The starting design is a nanobody that sits against a Chryseobacterium response regulator, a protein with a CheY-like receiver domain and an HTH DNA-binding domain.

The target sequence, which may cover just one domain: MNKEYLNVILAEYDEGNLVFFKSILKDLKIPVKVQSFQNGEDLMGYLNNKEALIPEVLFIDYNLPGKSSIEYLEEIKIDFRFSNMIIVVYSDELSEAEVEEAFVKGANIYMKKPGSYNDLKKVISEIIAINWQYHTSGLNRENFIMKV

The starting nanobody: QVQLVESGGGLVQAGGSLRLSCAASGSTDDIFMMGWYRQAPGKQRELVAAIYSTGRTEYADSVKGRFTISRGNAKNTVYLQMNSLSVEDTAVYYCAARLVYRTGGIIIPSGNPYWGQGTQVTVSS

A model of the two together, with the target as the first chain:
């Protein structure tokens, strides 16, 4: 598959974090196009629109205002349009039980958010590279993630 | 990598009970979930019951109240207690395990489970 860029949605309440994430995504070797939403209602309003572009990756803050992010994951997973979308849940810190519940509800990756910009860039770069390989190689998503 | 060995299958009359066991060996510290799937002739493999590293359990609707998944004292063994069996429960039962991959603050559960060889359960009327 000859893909030119990844479509990414970022669900993040904090304006400063949005700026950092977008700056990091724009600096990557792999080309990324980003849409962002600051709350779950606006995110779901976009995704429920039949005209919405289907992203390859969704980054969603566990602590997003509105319903719990886990409830939004359940809504997303009901819609088969998103079956190939990789969902990254992130937070400063979650318990093992919270991470497990996120995976049970449909998350594919958990990212503990590092405190420094350089460390965050490193982690986001790794996640994007994983997704790029998945979407450009034609491998089964589940098998591909285990091979990284 | 993990290896999974099932035991406890067999022939039982309708209304009867069986207990399946699955022992995991290898990289068992990375196990996120262990569970049981079944495949009847001509049907797709389906989840029966799962138990997660935190103790959370899940059951297929068709077995709720009749089947119980549990973990042994050593966390690398799981059991499926099957009560009130009916002919519709006849299938090959497979033990499954999912692992997690951890690197640099990222956690990724395996997409594909590791599978055992399967054990036949046959329920006669």
């Amino acid at each position: 598959m000859n893909k030119e860029y990844l479509n990414v949605i970022l669900a993040e309440y904090d304006e400063g974090n949005l700026v950092f994430f977008k700056s990091i995504l724009k600096d990557l070797k792999i080309p990324v196009k980003v849409q962002s939403f600051q709350n779950g209602e606006d995110l779901m309003g976009y995704l429920n629109n039949k005209e919405a572009l289907i992203p390859e990756v969704l980054f969603i803050d566990y602590n997003l205002p509105g319903k719990s992010s886990i409830e939004y994951l359940e809504e997303i997973k009901i819609d088969f349009r998103f079956s190939n979308m990789i969902i990254v849940v992130y937070s400063d810190e979650l318990s093992e039980a919270e991470v497990e519940e996120a995976f049970v509800k449909g998350a594919n990756i958990y990212m503990k958010k590092p405190g420094s910009y350089n460390d965050l860039k490193k982690v986001i770069s790794e996640i994007i590279a994983i997704n790029w390989q998945y979407h450009t190689s034609g491998l089964n998503r589940e098998n591909f993630i285990m091979k990284v | 990598q993990v290896q999974l060995v099932e035991s406890g299958g067999g022939l039982v009359q309708a209304g009867g009970s069986l207990r399946l066991s699955c022992a995991a060996s290898g990289s068992t510290d990375d196990i996120f979930m262990m569970g049981w799937y079944r495949q009847a002739p001509g049907k797709q493999r389906e989840l029966v019951a799962a138990i997660y590293s935190t103790g959370r359990t899940e059951y297929a609707d068709s077995v709720k109240g009749r089947f119980t998944i549990s973990r042994g004292n050593a966390k690398n063994t799981v059991y499926l207690q099957m009560n009130s069996l009916s002919v519709e429960d006849t299938a090959v039962y497979y033990c499954a395990a999912r692992l997690v991959y951890r690197t640099g603050g990222i956690i990724i559960p395996s997409g594909n489970p590791y599978w055992g060889q399967g054990t036949q359960v046959t329920v006669s009327s």

Numbering is sequential along each chain and follows no antibody scheme. The binder's F32 in CDR1, and Y52, T54 and R56 in CDR2, rest on a target helix bearing E96, E100, F103 and V104. CDR3 runs alongside a target strand, with binder G105 and I107 hydrogen-bonded backbone to backbone with target K112 and Y110. All structures here, and all effects on binding, are computed rather than measured. Each trial alters the incumbent, the best design so far, and is compared with it.

## Trial 1: R102Y

R102, in the binder's CDR3, has no steady contact with the target. Replacing it with tyrosine is expected to hurt binding. The ring finds no partner either, and while binder N112 gains contact with target E142, binder I106 loses target E126. Removing a positive charge near an acidic surface may be the cost, though no direct contact shows this.

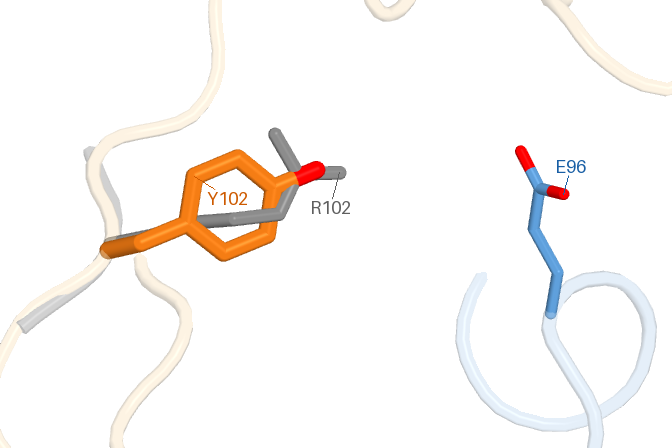
R102Y is shown with target E96, with the old side chain in gray, the new one in orange and the target in blue. Dashes in these pictures mark polar contacts in a single prediction; the text counts only contacts that most of the models share.

## Trial 2: G105S

Binder G105, which holds target K112 through the backbone alone, becomes serine. Predicted binding stays about the same, and the change is not kept. Serine preserves the pairing, adds a hydrogen bond to the K112 backbone and touches target K112 and V123. So small a side chain probably buries too little surface to matter.

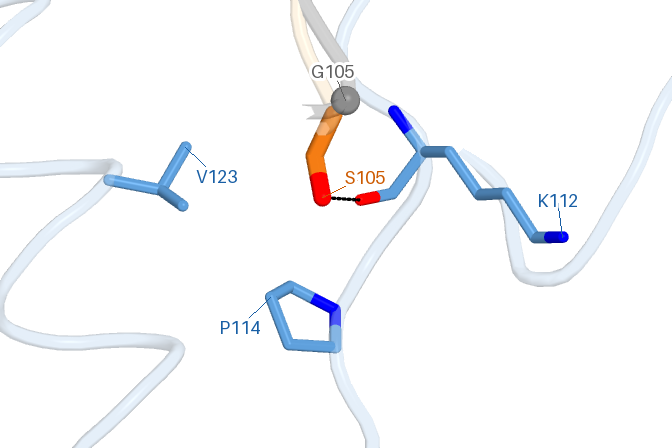
G105S is shown with target K112, P114 and V123.

## Trial 3: Y101T and R102Y

Binder Y101, which lies against target V148, becomes threonine, while its unengaged neighbor R102 becomes tyrosine. The pair is expected to hurt. Neither new residue makes a lasting contact, and binder N112 loses its hydrogen bond to target N143. Since R102Y is unfavorable alone, any added cost of losing the ring at 101 is unclear.

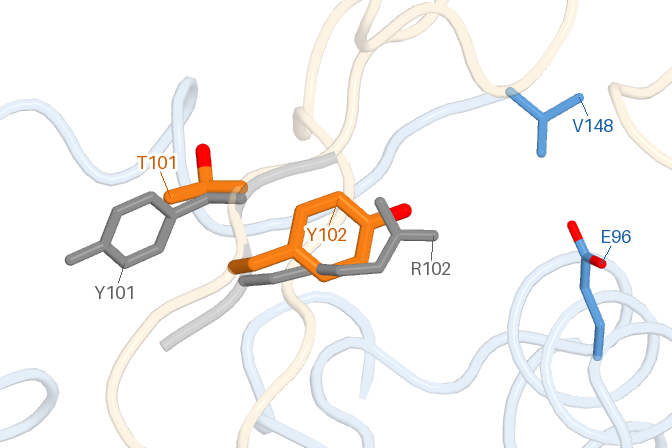
Y101T and R102Y appear with target E96 and V148.

## Trial 4: G105Y

Tyrosine now replaces binder G105, the backbone partner of target K112. This change is expected to help, and it enters the incumbent. The pairing survives, and the side chain lies against target K112, P114, D119 and V123, forming a hydrogen bond to D119. The bond between binder N112 and target N143 is lost. The likely advantage over serine is reach: a ring can cover proline, valine and the hydrocarbon stem of lysine while carrying its hydroxyl out to the aspartate.

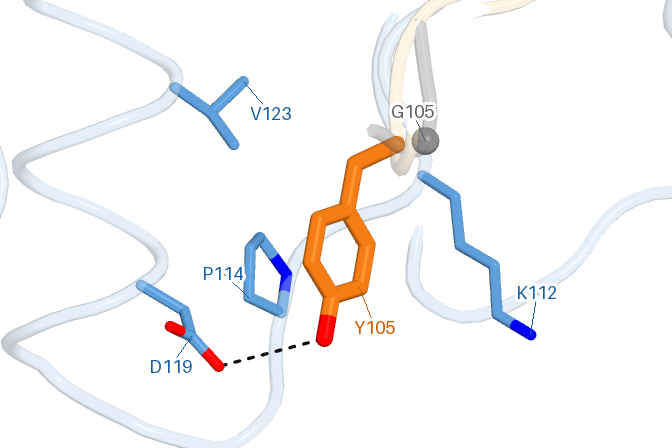
G105Y is shown with target K112, P114, D119 and V123.

## Trial 5: T54A and R56S

Two side chains in CDR2 are shortened. T54 touches target E96 and hydrogen-bonds to E100, while R56 leans on target V104, close to the like charge of K105. Together the changes are expected to make little difference, so the incumbent stands. Alanine meets target A97 and bonds to E100 through its backbone, and serine only grazes E100. New hydrogen bonds from binder N112 to target E142 and N143, or relief of charge repulsion, may offset the lost packing.

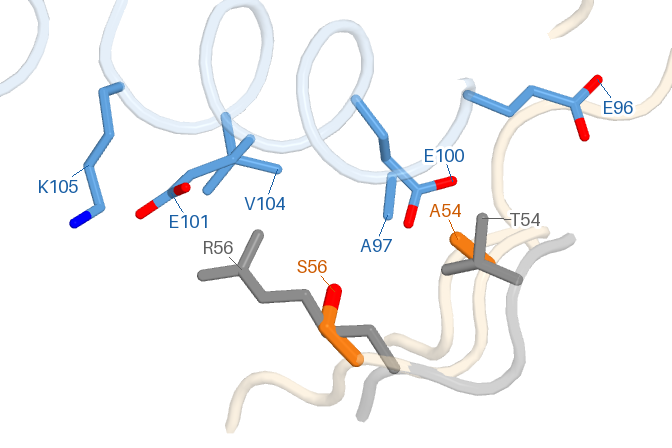
T54A and R56S appear with target E96, A97, E100, E101, V104 and K105.

## Trial 6: S53F

Binder S53, whose backbone hydrogen-bonds to target E100, becomes phenylalanine. The change is expected neither to help nor to hurt, and it is set aside. The bond remains and the ring settles against target E96 and E100, but binder Y105 no longer packs against target D119. Gain and loss may cancel, or glutamates may simply offer a nonpolar ring little reward.

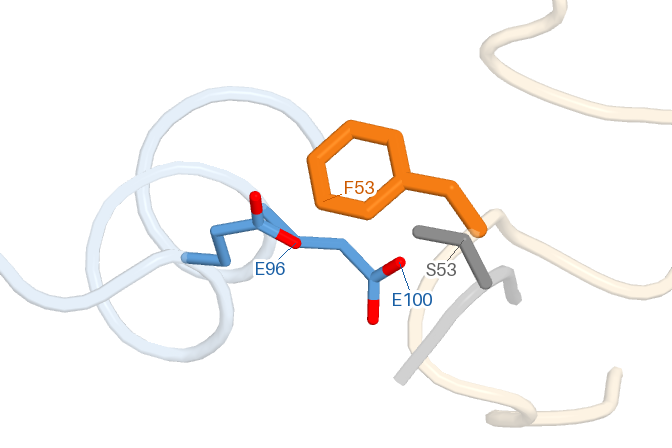
S53F is shown with target E96 and E100.

## Trial 7: I107A

Binder I107 contacts target F103 and Y110 and pairs with the backbone of Y110. Trimming it to alanine leaves predicted binding much as it was, and isoleucine stays. Alanine keeps both contacts and the pairing, and binder V100 now meets F103. Elsewhere, binder Y101 loses target V148, and binder Y105 loses its bond to target D119. This position seems to depend more on its backbone than on side-chain bulk.

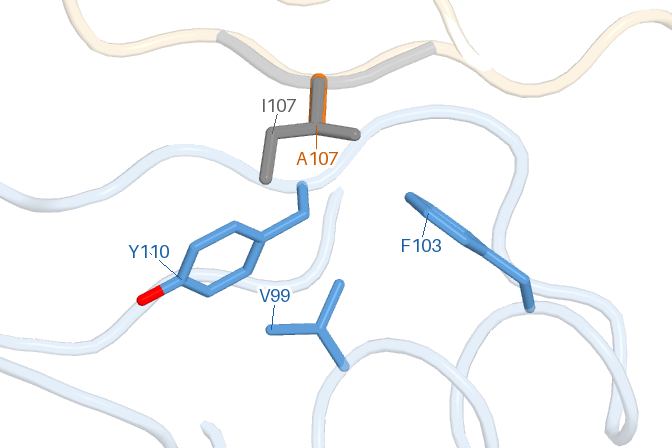
I107A is shown with target V99, F103 and Y110.

## Trial 8: S53F and V100L

Phenylalanine again replaces binder S53, which is bonded through its backbone to target E100, and leucine replaces binder V100, which has no steady partner. The combination is expected to help, and both changes are carried forward. F53 keeps the bond and covers target E96 and E100, L100 just brushes target F103, and binder Y101 shifts from target V148 to I145. Because S53F alone is neutral, the leucine appears necessary, either by itself or in concert with the ring. Its faint contact does not fully explain the gain.

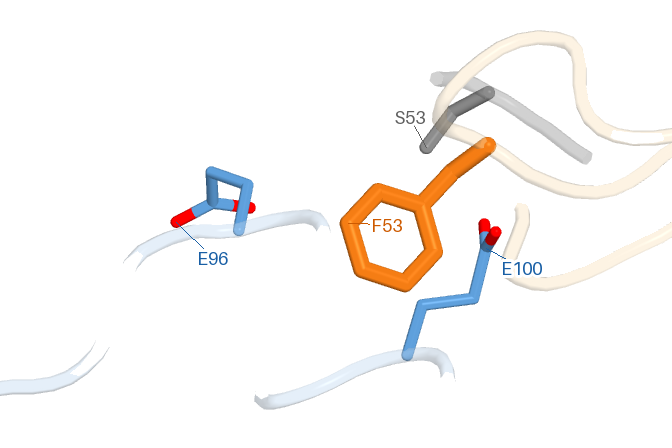
S53F, one of the two changes, appears with target E96 and E100.

## Trial 9: I106L

Binder I106, nestled against target V123, I127 and M146, becomes its isomer leucine. No real effect on binding is expected, and the incumbent is unchanged. Leucine retains V123 and I127 and trades M146 for target M111, suggesting that this hydrophobic patch accepts either branching pattern.

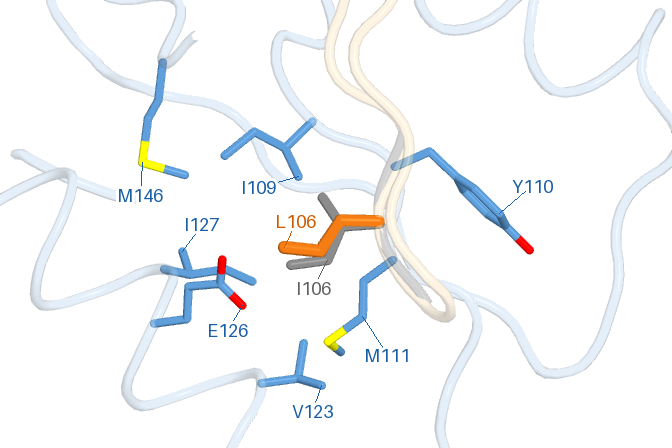
I106L is shown with target residues including M111, V123, I127 and M146.

## Trial 10: Y52W

Binder Y52 rests on target E100 and V104. Enlarging it to tryptophan is expected to hurt. The new ring touches the same residues, but binder T54 slides from target E96 to A97, and binder Y101 loses target I145. The extra bulk gains no new partner and may push its neighbors out of position.

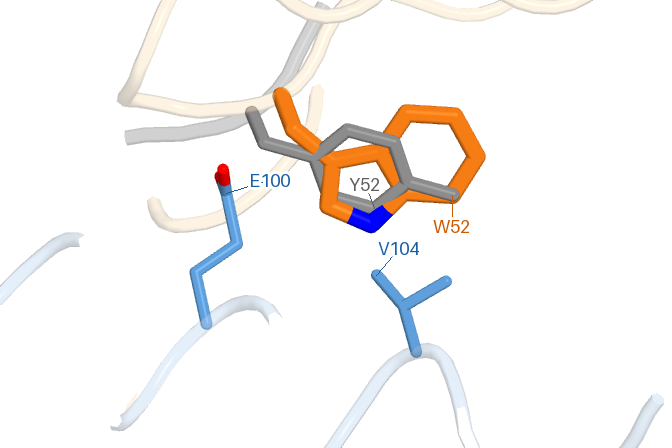
Y52W is shown with target E100 and V104.

## Trial 11: Y101L and N112H

In CDR3, Y101 touches target I145 and N112 touches target E142. Changing them to leucine and histidine is expected to hurt. Histidine keeps the E142 contact and hydrogen-bonds to it, but leucine leaves I145 and scarcely reaches target V148. A salt bridge that binder R56 makes with target E101 in the incumbent also disappears. Loss of the aromatic ring is a plausible cause, although the two changes cannot be separated.

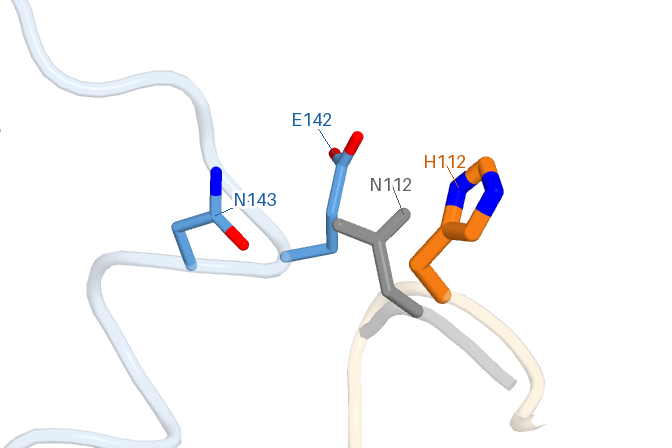
N112H, one of the two changes, appears with target E142 and N143.

## Trial 12: P109D

Aspartate replaces binder P109, which sits against target F103. The predicted effect is neutral, and the change is not adopted. Aspartate touches target F103 and N108 and pairs with the N108 backbone, plausibly through the amide hydrogen that proline lacks. Meanwhile binder F53, Y101 and I106 lose packing against target E100, I145 and V123, respectively. These losses, or the cost of placing a charge beside a nonpolar ring, may cancel the new bond.

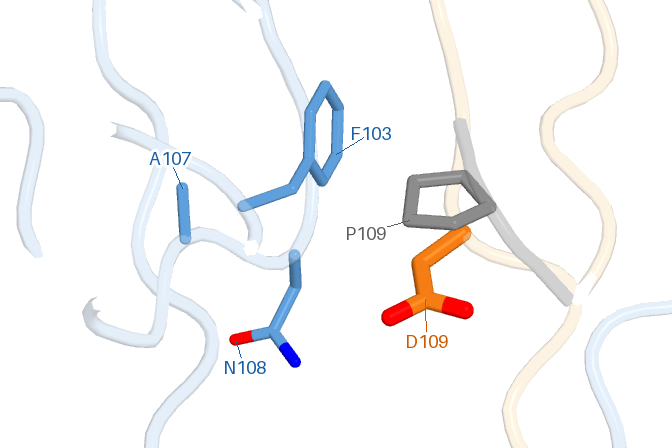
P109D is shown with target F103, A107 and N108.

## Trial 13: F53S and R56G

Binder F53, which covers target E96 and E100, reverts to serine, and binder R56, salt-bridged to target E101, becomes glycine. These changes are expected to hurt. Serine still hydrogen-bonds to E100, but the ring's packing is gone and glycine holds nothing. Binder Y101 also loses target I145. Arginine was replaceable in trial 5, in a design without this salt bridge, so the cost may lie in losing the bridge, the ring or both.

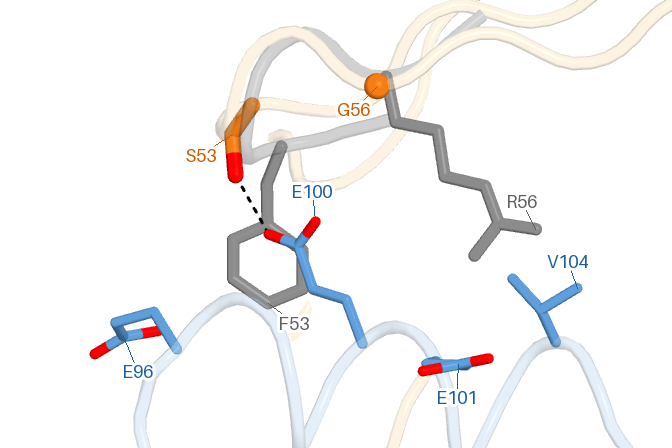
F53S and R56G appear with target E96, E100, E101 and V104.

## Trial 14: P109L

Binder P109, still against target F103, becomes leucine. The change is expected to help, giving a new incumbent. Leucine keeps the F103 contact and pairs with the backbone of target N108. Binder L100 also settles onto F103, and binder S110 meets target I145. Aspartate makes the same backbone bond without benefit, so the advantage probably comes from combining that bond with a nonpolar side chain suited to the phenylalanine.

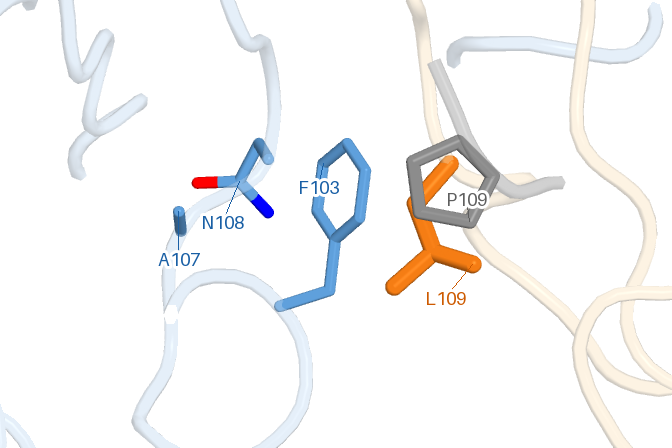
P109L is shown with target F103, A107 and N108.

## Trial 15: T54A

Binder T54 now touches target E100 and hydrogen-bonds to it through both side chain and backbone. Alanine here is expected to leave binding about level, so threonine remains. Alanine keeps the backbone bond and contacts target E96 and E100, while the backbones of binder G55 and R56 also bond to E100. The loop's main chain appears able to stand in for the missing hydroxyl.

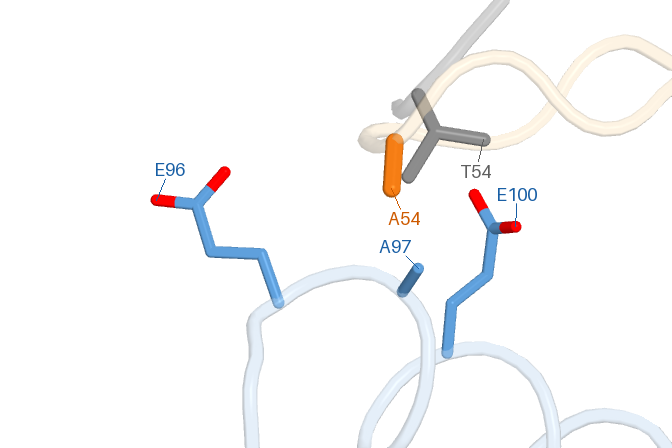
T54A is shown with target E96, A97 and E100.

## Trial 16: F32W and G111A

Binder F32 lies on target E100 and F103, and binder G111 skims target R141, E142 and I145. Enlarging them to tryptophan and alanine is expected to hurt. Tryptophan adds target V104 to its contacts and alanine reaches target F144, but binder F53 loses its packing on target E96 and E100 along with its backbone bond. The larger ring may crowd CDR2 off the helix, though the alanine could also contribute.

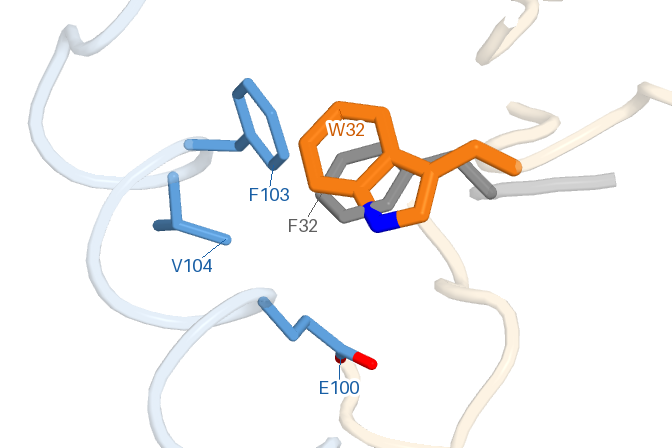
F32W, one of the two changes, appears with target E100, F103 and V104.

## Trial 17: I106L

Leucine again replaces binder I106, which in this incumbent touches target V123 and I127. The change is expected neither to help nor to hurt, and isoleucine is retained. Leucine keeps both contacts and adds target M111. As in trial 9, the patch seems indifferent to where the side chain branches.

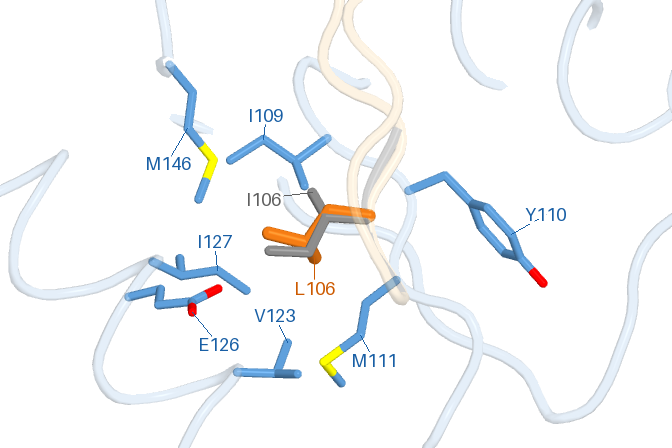
I106L is shown with target residues including M111, V123 and I127.

## The final design and what the target favors

The best design carries S53F, V100L, G105Y and P109L. It is predicted to bind far better than the start, and its interface is modelled with confidence.

Its sequence: QVQLVESGGGLVQAGGSLRLSCAASGSTDDIFMMGWYRQAPGKQRELVAAIYFTGRTEYADSVKGRFTISRGNAKNTVYLQMNSLSVEDTAVYYCAARLLYRTGYIIILSGNPYWGQGTQVTVSS

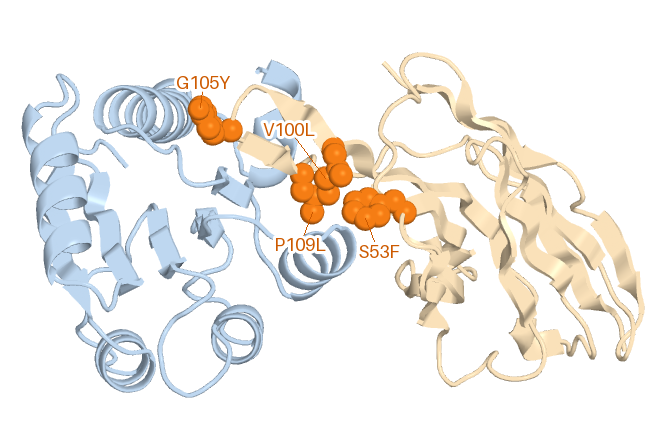
The final complex is shown with the target in pale blue, the binder in pale orange and the side chains that differ from the start as orange spheres.

The predictions favor a CDR3 that pairs with the target's strand and adjoining loop, with the backbones of binder positions 105, 107 and 109 bonded to target K112, Y110 and N108. Position 105 does best with tyrosine, which reaches across target P114 and V123 to D119. Position 109 does best with leucine, which offers both a free backbone amide and a nonpolar side chain, joining binder F32, L100 and I107 around target F103. Binder position 106 accepts isoleucine or leucine against target V123 and I127, and position 107 tolerates alanine.

On the acidic helix, the favored binder surrounds target E100 with the rings of F32, Y52 and F53 and with hydrogen bonds from the CDR2 backbone, while its R56 pairs with target E101. The hydroxyl of binder T54 is dispensable.

The predictions argue against tryptophan at binder position 52 and tyrosine at 102. They also disfavor F32W with G111A, Y101L with N112H, and F53S with R56G, each judged only as a pair. Extra contacts alone are a poor guide, since several changes add them with no predicted benefit. The changes expected to help cover more of the target with aromatic or aliphatic side chains while leaving the CDR3 strand pairing and the hold on target E100 intact.